Target, a metal-binding protein: MGERTEILVCIKCKRGTDVTDDGERPGQRLFDELQARGLPEGLDLRAVECLQNCDSGCSVALRGGGDKWTYLYGNLHEASHLDTLIEGAALYHETSDGLIPWRTRPEHFKRNCIARIPPLEDNNG

Starting design, a 66-residue minibinder: GHHHGGYHYLHIVFPKMNKREAREFFERLRQDSFLRKYADVFLAQVDEMEPDEAPPYQILAIPVRQ

Modelled complex:
């Protein structure tokens, strides 16, 4: 199955703060900490400049190929959610359709889903 | 909406809803033949929710060929 899961991190996120002169942006910090942690096999990390206006937290998208739903999650903080994000992405990776069962879905993912994008509907995309 | 590779994205915004409200909302949504399959995905999720859970609003962004 050569299908991989991408974790798309918005590196422009300010977490609703004024990053004026001595701080790395929270989104970049989230990306860097995920990269330093190292991801399980099958998961890839990718920086994006999607400006979704995450006033209270950083945003991340999980994407797994043409037959999986893509999920956008918000309110992520590098000090609190690294393990949740890695575990959740691994759960997403193991699904056939990108739909983590509600019962096993991380609580943060239940409460902070910004958007759900179904796969393309025709069989050939 | 956005355009990407010949697609337009139809956005449907869902309000914050508890389990009962969500079931009623998605049951009504399934009356539309185009939206029925998406409503069924959400109804399966609603069946697993605790009665007092109320996740915030969400966006369903459906790619539609144009």
């Amino acid at each position: 199955m050569g299908e991989r899961t991408e974790i798309l991190v918005c590196i422009k996120c300010k977490r609703g703060t004024d990053v004026t002169d001595d701080g790395e942006r929270p989104g970049q910090r989230l990306f860097d900490e995920l990269q330093a942690r190292g991801l399980p096999e099958g998961l890839d990390l990718r920086a994006v400049e999607c400006l979704q206006n995450c006033d209270s937290g950083c945003s991340v998208a999980l994407r797994g190929g043409g037959d999986k739903w893509t999920y956008l999650y918000g309110n992520l903080h590098e000090a609190s959610h690294l393990d949740t994000l890695i575990e959740g992405a691994a759960l997403y990776h193991e699904t056939s359709d990108g739909l983590i069962p509600w019962r096993t879905r991380p609580e943060h993912f239940k409460r902070n889903c910004i958007a759900r994008i179904p796969p393309l509907e025709d069989n050939n995309g | 909406g956005h355009h990407h590779g010949g697609y337009h994205y139809l956005h449907i915004v869902f309000p914050k809803m508890n389990k009962r409200e969500a079931r009623e909302f998605f049951e009504r949504l399934r009356q539309d033949s185009f939206l029925r399959k998406y409503a069924d995905v959400f109804l399966a999720q609603v069946d697993e929710m605790e009665p007092d859970e109320a996740p915030p609003y969400q966006i369903l962004a459906i790619p539609v060929r144009q």

The site centres on a target strand, I114 to I117, which pairs with the binder's second strand through the backbone of binder I59 and A61. The binder's second helix covers target W69, L99, W102 and R116, while target P118 and L120 extend the nonpolar surface. All structures and outcomes described here are computed predictions that have not been verified by measurement.

Each round makes substitutions in the template, the best binder so far, beginning with the starting design.

## Round 1: A61V and R65T

The variant with A61V and R65T shows a large predicted loss of binding relative to the template. In the template's second strand, A61 makes a backbone hydrogen bond with target R116, and R65 forms a salt bridge with target D122. The variant cannot be placed reliably on the target. Losing the charge pair or crowding the strand with valine could each be responsible.

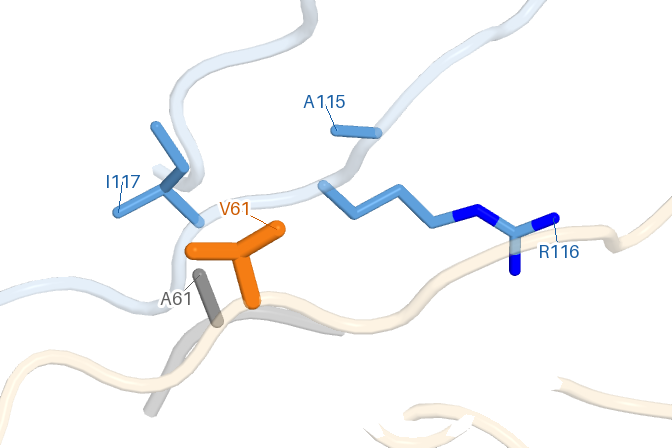
A61V beside target A115, R116 and I117, with the old side chain gray, the new one orange and target residues blue. Each close-up shows one of several predicted models, with close polar atoms joined by dashes; the description keeps to bonds found in a majority of the models.

## Round 2: Q45D and A54S

Together, Q45D and A54S give a predicted affinity gain. On the second helix, Q45 hydrogen-bonds to target R116, whereas D45 forms salt bridges with both R105 and R116 and still rests against W102. Binder S54, in a loop, only grazes target R111, and binder F42 loses contact with target W69. Placing a carboxylate near two arginines is the likelier cause, though it is not tested alone. Both substitutions enter the template.

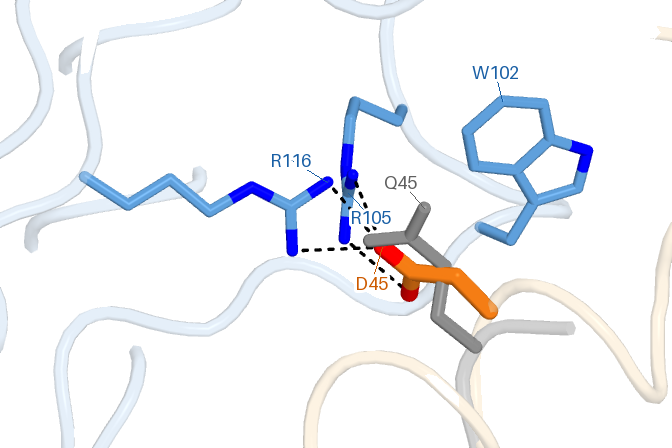
Q45D with target W102, R105 and R116.

## Round 3: F42D and D45E

Carrying F42D and D45E, the binder is expected to bind far less well than the template. Binder F42 lies against target R116 beforehand, close to the salt bridges of D45, but no dependable complex emerges for the variant. Replacing an aromatic ring with a small charged group may remove needed packing, although the longer acid at position 45 could also contribute.

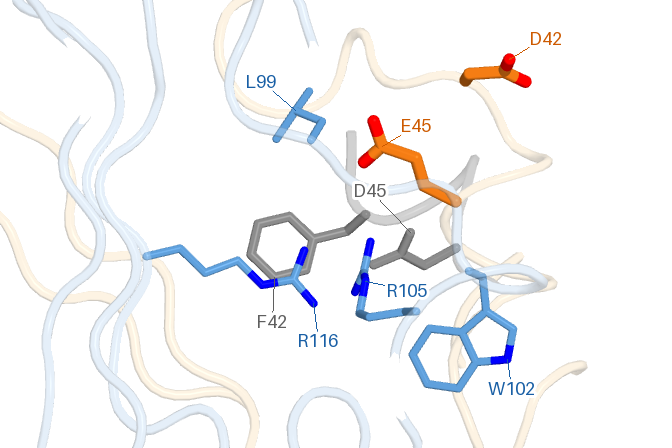
F42D and D45E laid onto the earlier design's pose, with target L99, W102, R105 and R116.

## Round 4: Y7A and F42W

The pair Y7A and F42W is computed to be strongly affinity-reducing. In the template, Y7 on the first strand contacts target L120, and F42 contacts target R116. The variant's binding geometry is uncertain. Alanine probably gives up the L120 contact, and tryptophan may be too bulky at position 42, but the effects cannot be separated.

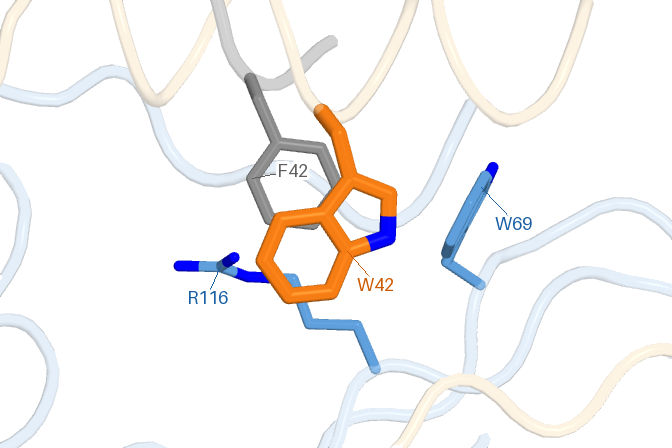
F42W with target W69 and R116.

## Round 5: Q58V and L60F

With Q58V and L60F, the complex is predicted to form less readily. On the second strand, V58 trades glutamine's hydrogen bond to target R116 for nonpolar contact. F60 meets target W69 and P118 as leucine does, while binder P56 loses its contact with target R111. Either substitution could account for the decline.

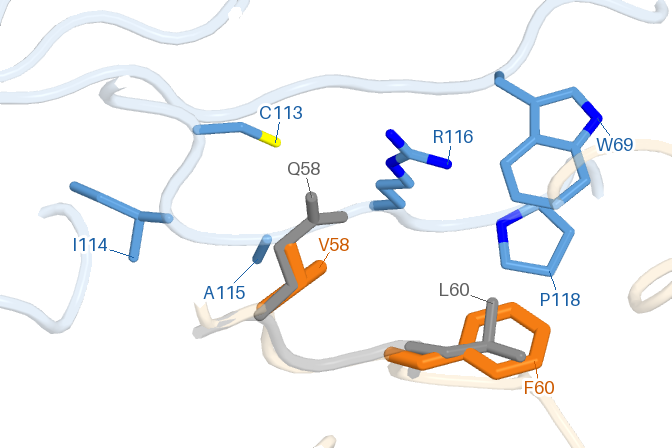
Q58V and L60F with target W69, C113 to R116, and P118.

## Round 6: L60F

Examined alone, L60F gives a loss in modelled binding. The ring keeps leucine's contacts with target W69 and P118 and also reaches R116, so lost contacts do not explain the result. Phenylalanine may fit this space less well than an aliphatic side chain, which could also account for round 5.

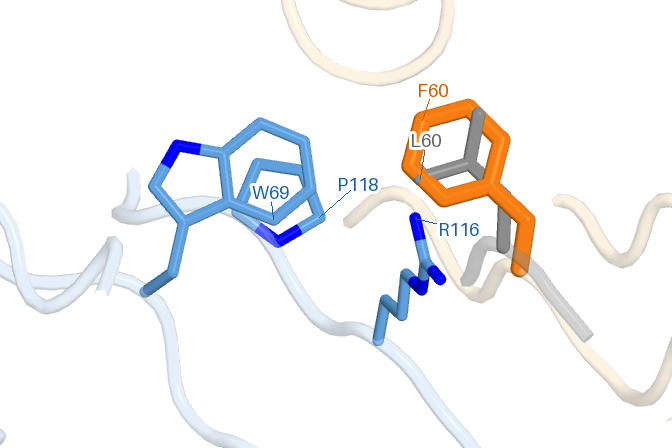
L60F with target W69, R116 and P118.

## Round 7: Y57A

Y57A registers a large predicted gain in affinity. This binder loop position only brushes target C113, whether it holds tyrosine or alanine, so the contacts offer no explanation. One possibility is that removing the ring helps the loop settle just ahead of the pairing strand. Y57A is carried forward.

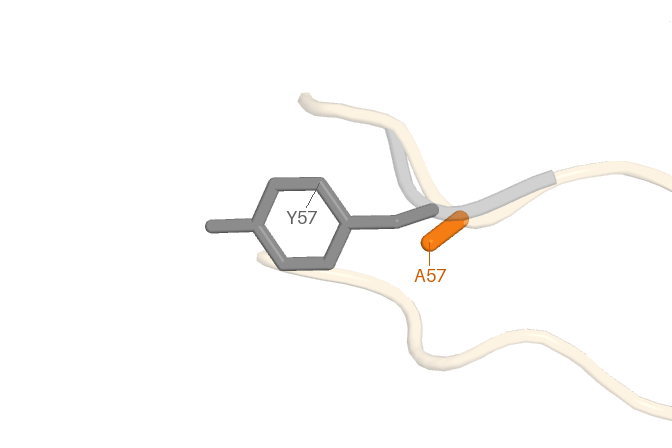
Y57A, with no target residue near enough to be drawn.

## Round 8: D45E

With D45E, the binder is essentially unchanged in predicted binding. Glutamate preserves the salt bridges to target R105 and R116 but gives up the packing against W102. Charge therefore seems to matter more here than length, which points to F42D as the likelier problem in round 3. The template keeps D45.

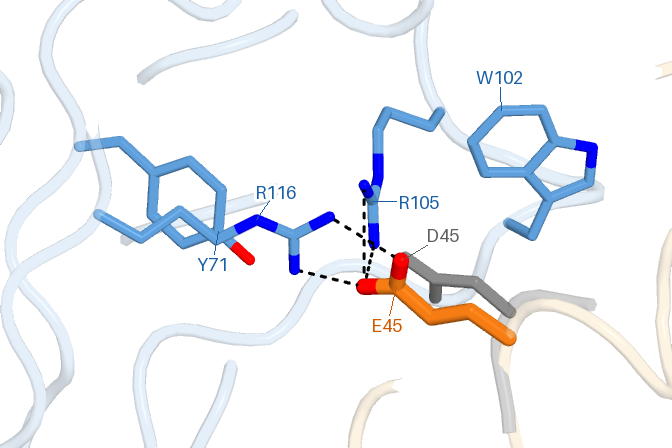
D45E with target Y71, W102, R105 and R116.

## Round 9: Y38L and E48D

The prediction classes Y38L with E48D as sharply affinity-reducing. On the template's second helix, Y38 sits against target W69 and P118, while E48 packs against target W102 and R103 and hydrogen-bonds to their backbone. The variant has no trustworthy placement. Leucine may cover less surface and aspartate may fall short of the backbone, but neither is tested separately.

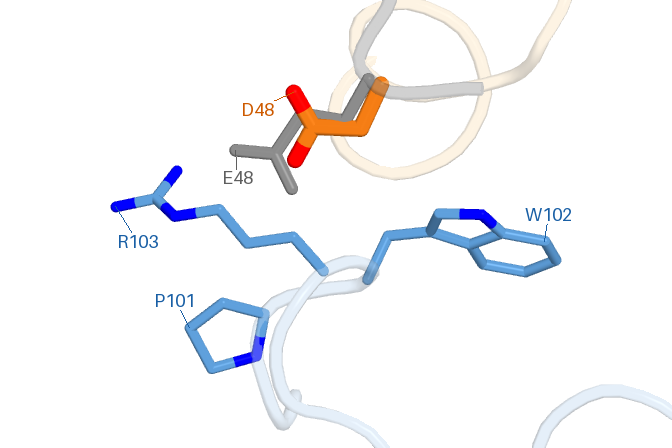
E48D with target P101, W102 and R103.

## Round 10: P55L and Q58M

After P55L and Q58M, the complex is expected to form more readily. Binder P55 has no consistent target partner, whereas L55 reaches W102. M58 lies against target C113, I114 and R116, which glutamine only skims in this template, although binder I59 loses contact with target A115. Added nonpolar packing at either position plausibly explains the gain, and both substitutions join the template.

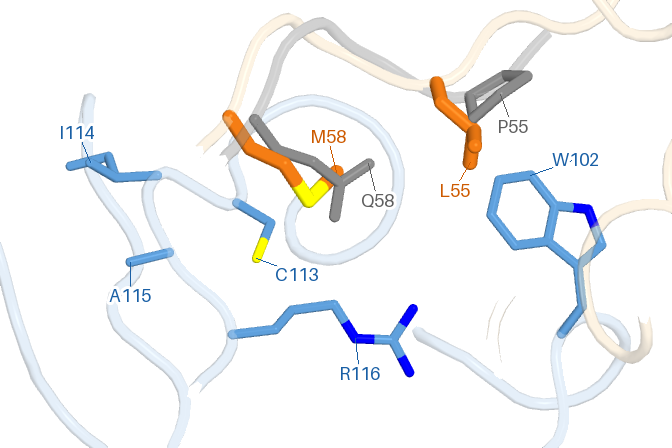
P55L and Q58M with target W102 and C113 to R116.

## Round 11: A61W

For A61W, the computed result is weaker binding than the template's. W61 retains the backbone hydrogen bond with target R116 and adds packing against I117, while binder K37 gains contact with target E121. These additions do not explain the loss. A large ring may be awkward to accommodate beside the paired strands, and A61 stays.

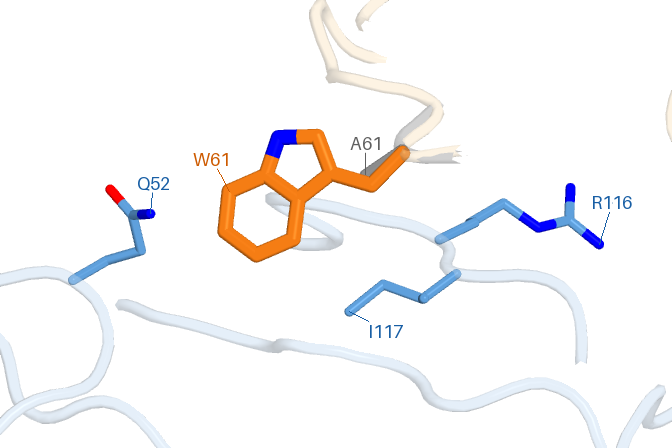
A61W with target Q52, R116 and I117.

## Round 12: F42V and L60I

F42V and L60I together have little predicted effect on affinity. V42 keeps only a glancing contact with target R116, and I60 retains target P118 but loses W69. Both positions appear to tolerate these branched nonpolar side chains, at least in combination. The template is unchanged.

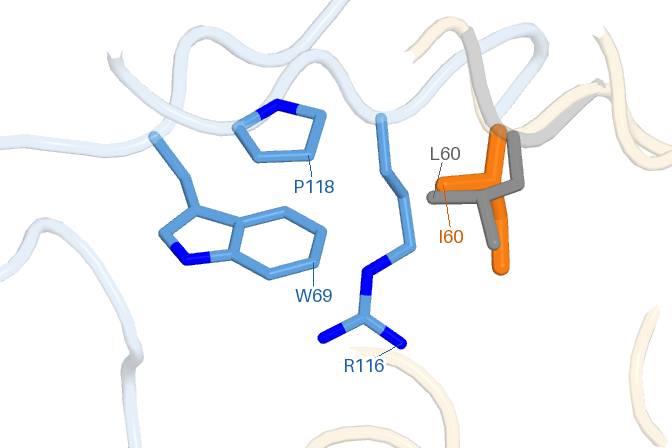
L60I with target W69, R116 and P118.

## Round 13: K16L and M58G

Carrying K16L and M58G, the binder is modelled to bind about as well as the template. Loop position 16 has no lasting target contact in either form. G58 gives up methionine's packing, and binder D45 loses its bridge to target R116. Meanwhile, binder F42 and P56 gain contacts with target W69 and K110, respectively, which may compensate. M58 thus seems dispensable, but neither substitution is adopted.

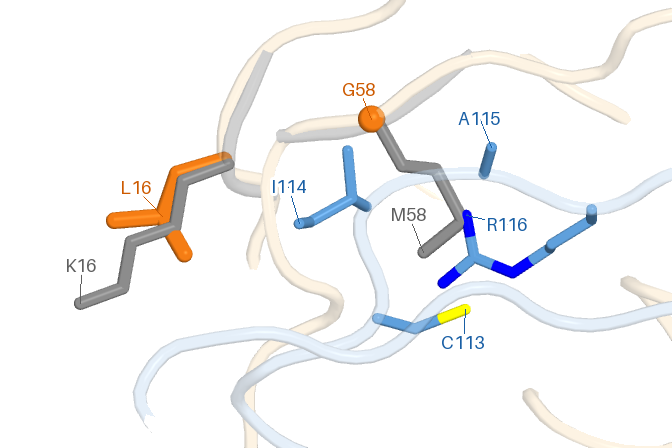
K16L and M58G, with target C113 to R116.

## Round 14: V41A and L60A

V41A with L60A is predicted to reduce affinity greatly. On the second helix, A41 keeps target W69 but loses L99. A60 loses both W69 and P118 and scarcely reaches target R116. Trimming both side chains probably leaves the hydrophobic patch poorly covered, though the share of each is unknown.

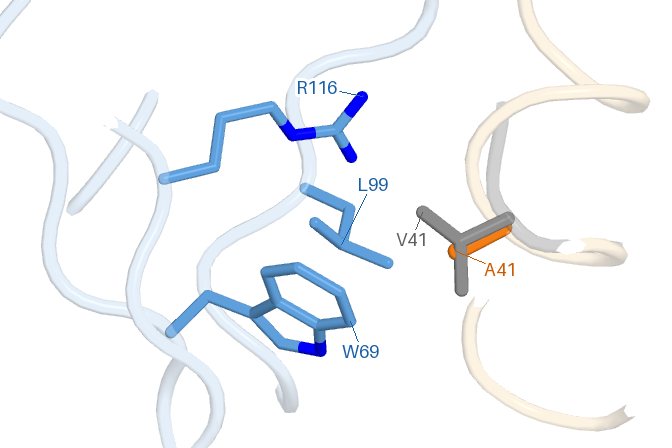
V41A with target W69, L99 and R116.

## Round 15: M58W and P63W

With M58W and P63W, the modelled complex forms about as readily as before. W58 contacts target I114 and R116 but no longer C113. W63 exchanges proline's packing against target P118 and L120 for a backbone hydrogen bond with E121. Binder F42 regains target W69, and binder E48 and E53 form salt bridges with target R103 and R111, respectively. Gains and losses may cancel, and the template stands.

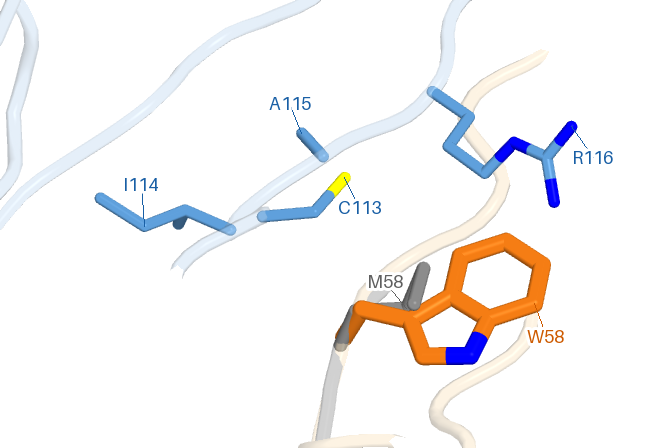
M58W with target C113 to R116.

## Round 16: S54T

The S54T variant is on a par with the template in predicted binding. Serine and threonine both make only marginal contact with target W102, so the extra methyl group probably has little to act on. Binder K37 gains contact with target E121 without evident benefit, and S54 is retained.

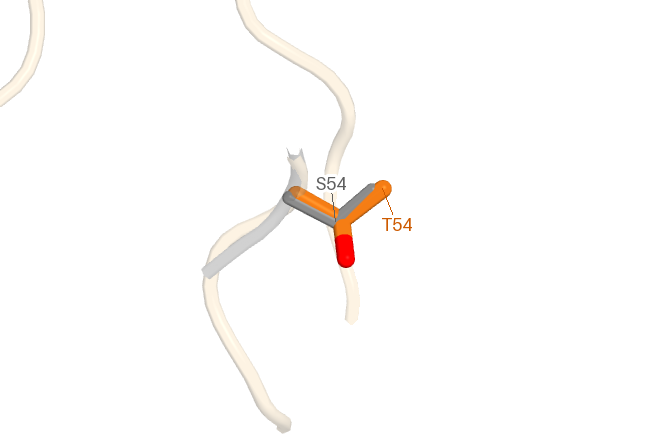
S54T, with no target residue close enough to show.

## The final design and what the target favors

The best design carries Q45D, A54S, P55L, Y57A and Q58M, and is predicted to bind far better than the start, with a confidently modelled interface.

Final sequence: GHHHGGYHYLHIVFPKMNKREAREFFERLRQDSFLRKYADVFLADVDEMEPDESLPAMILAIPVRQ

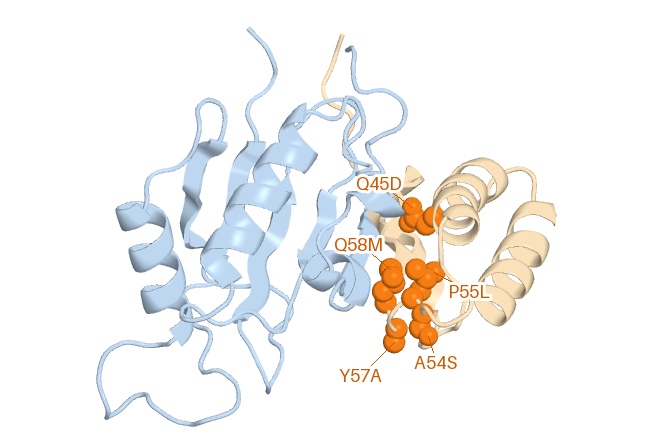
The whole final complex, with the target pale blue, the binder pale orange and side chains that differ from the start as orange spheres.

The predictions favor a binder that pairs with the target strand through the backbone of positions 59 and 61 and covers target W69, L99 and P118 with hydrophobic side chains. Binder Y38, V41 and L60 provide that cover, with a nonpolar residue at 42 alongside and Y7 against target L120. Near target W102, they favor either acid at binder position 45 facing target R105 and R116, and retaining E48 to reach the target backbone. Leucine at 55 and methionine at 58 help as a pair, although 58 accepts very different side chains. Alanine is strongly preferred to tyrosine at 57.

The clearest substitutions to avoid are L60F and A61W, each of which adds contact yet lowers predicted binding. Evidence from pairs also argues against shrinking 41 and 60 to alanine, placing aspartate or tryptophan at 42, combining Y38L with E48D, and combining A61V with R65T.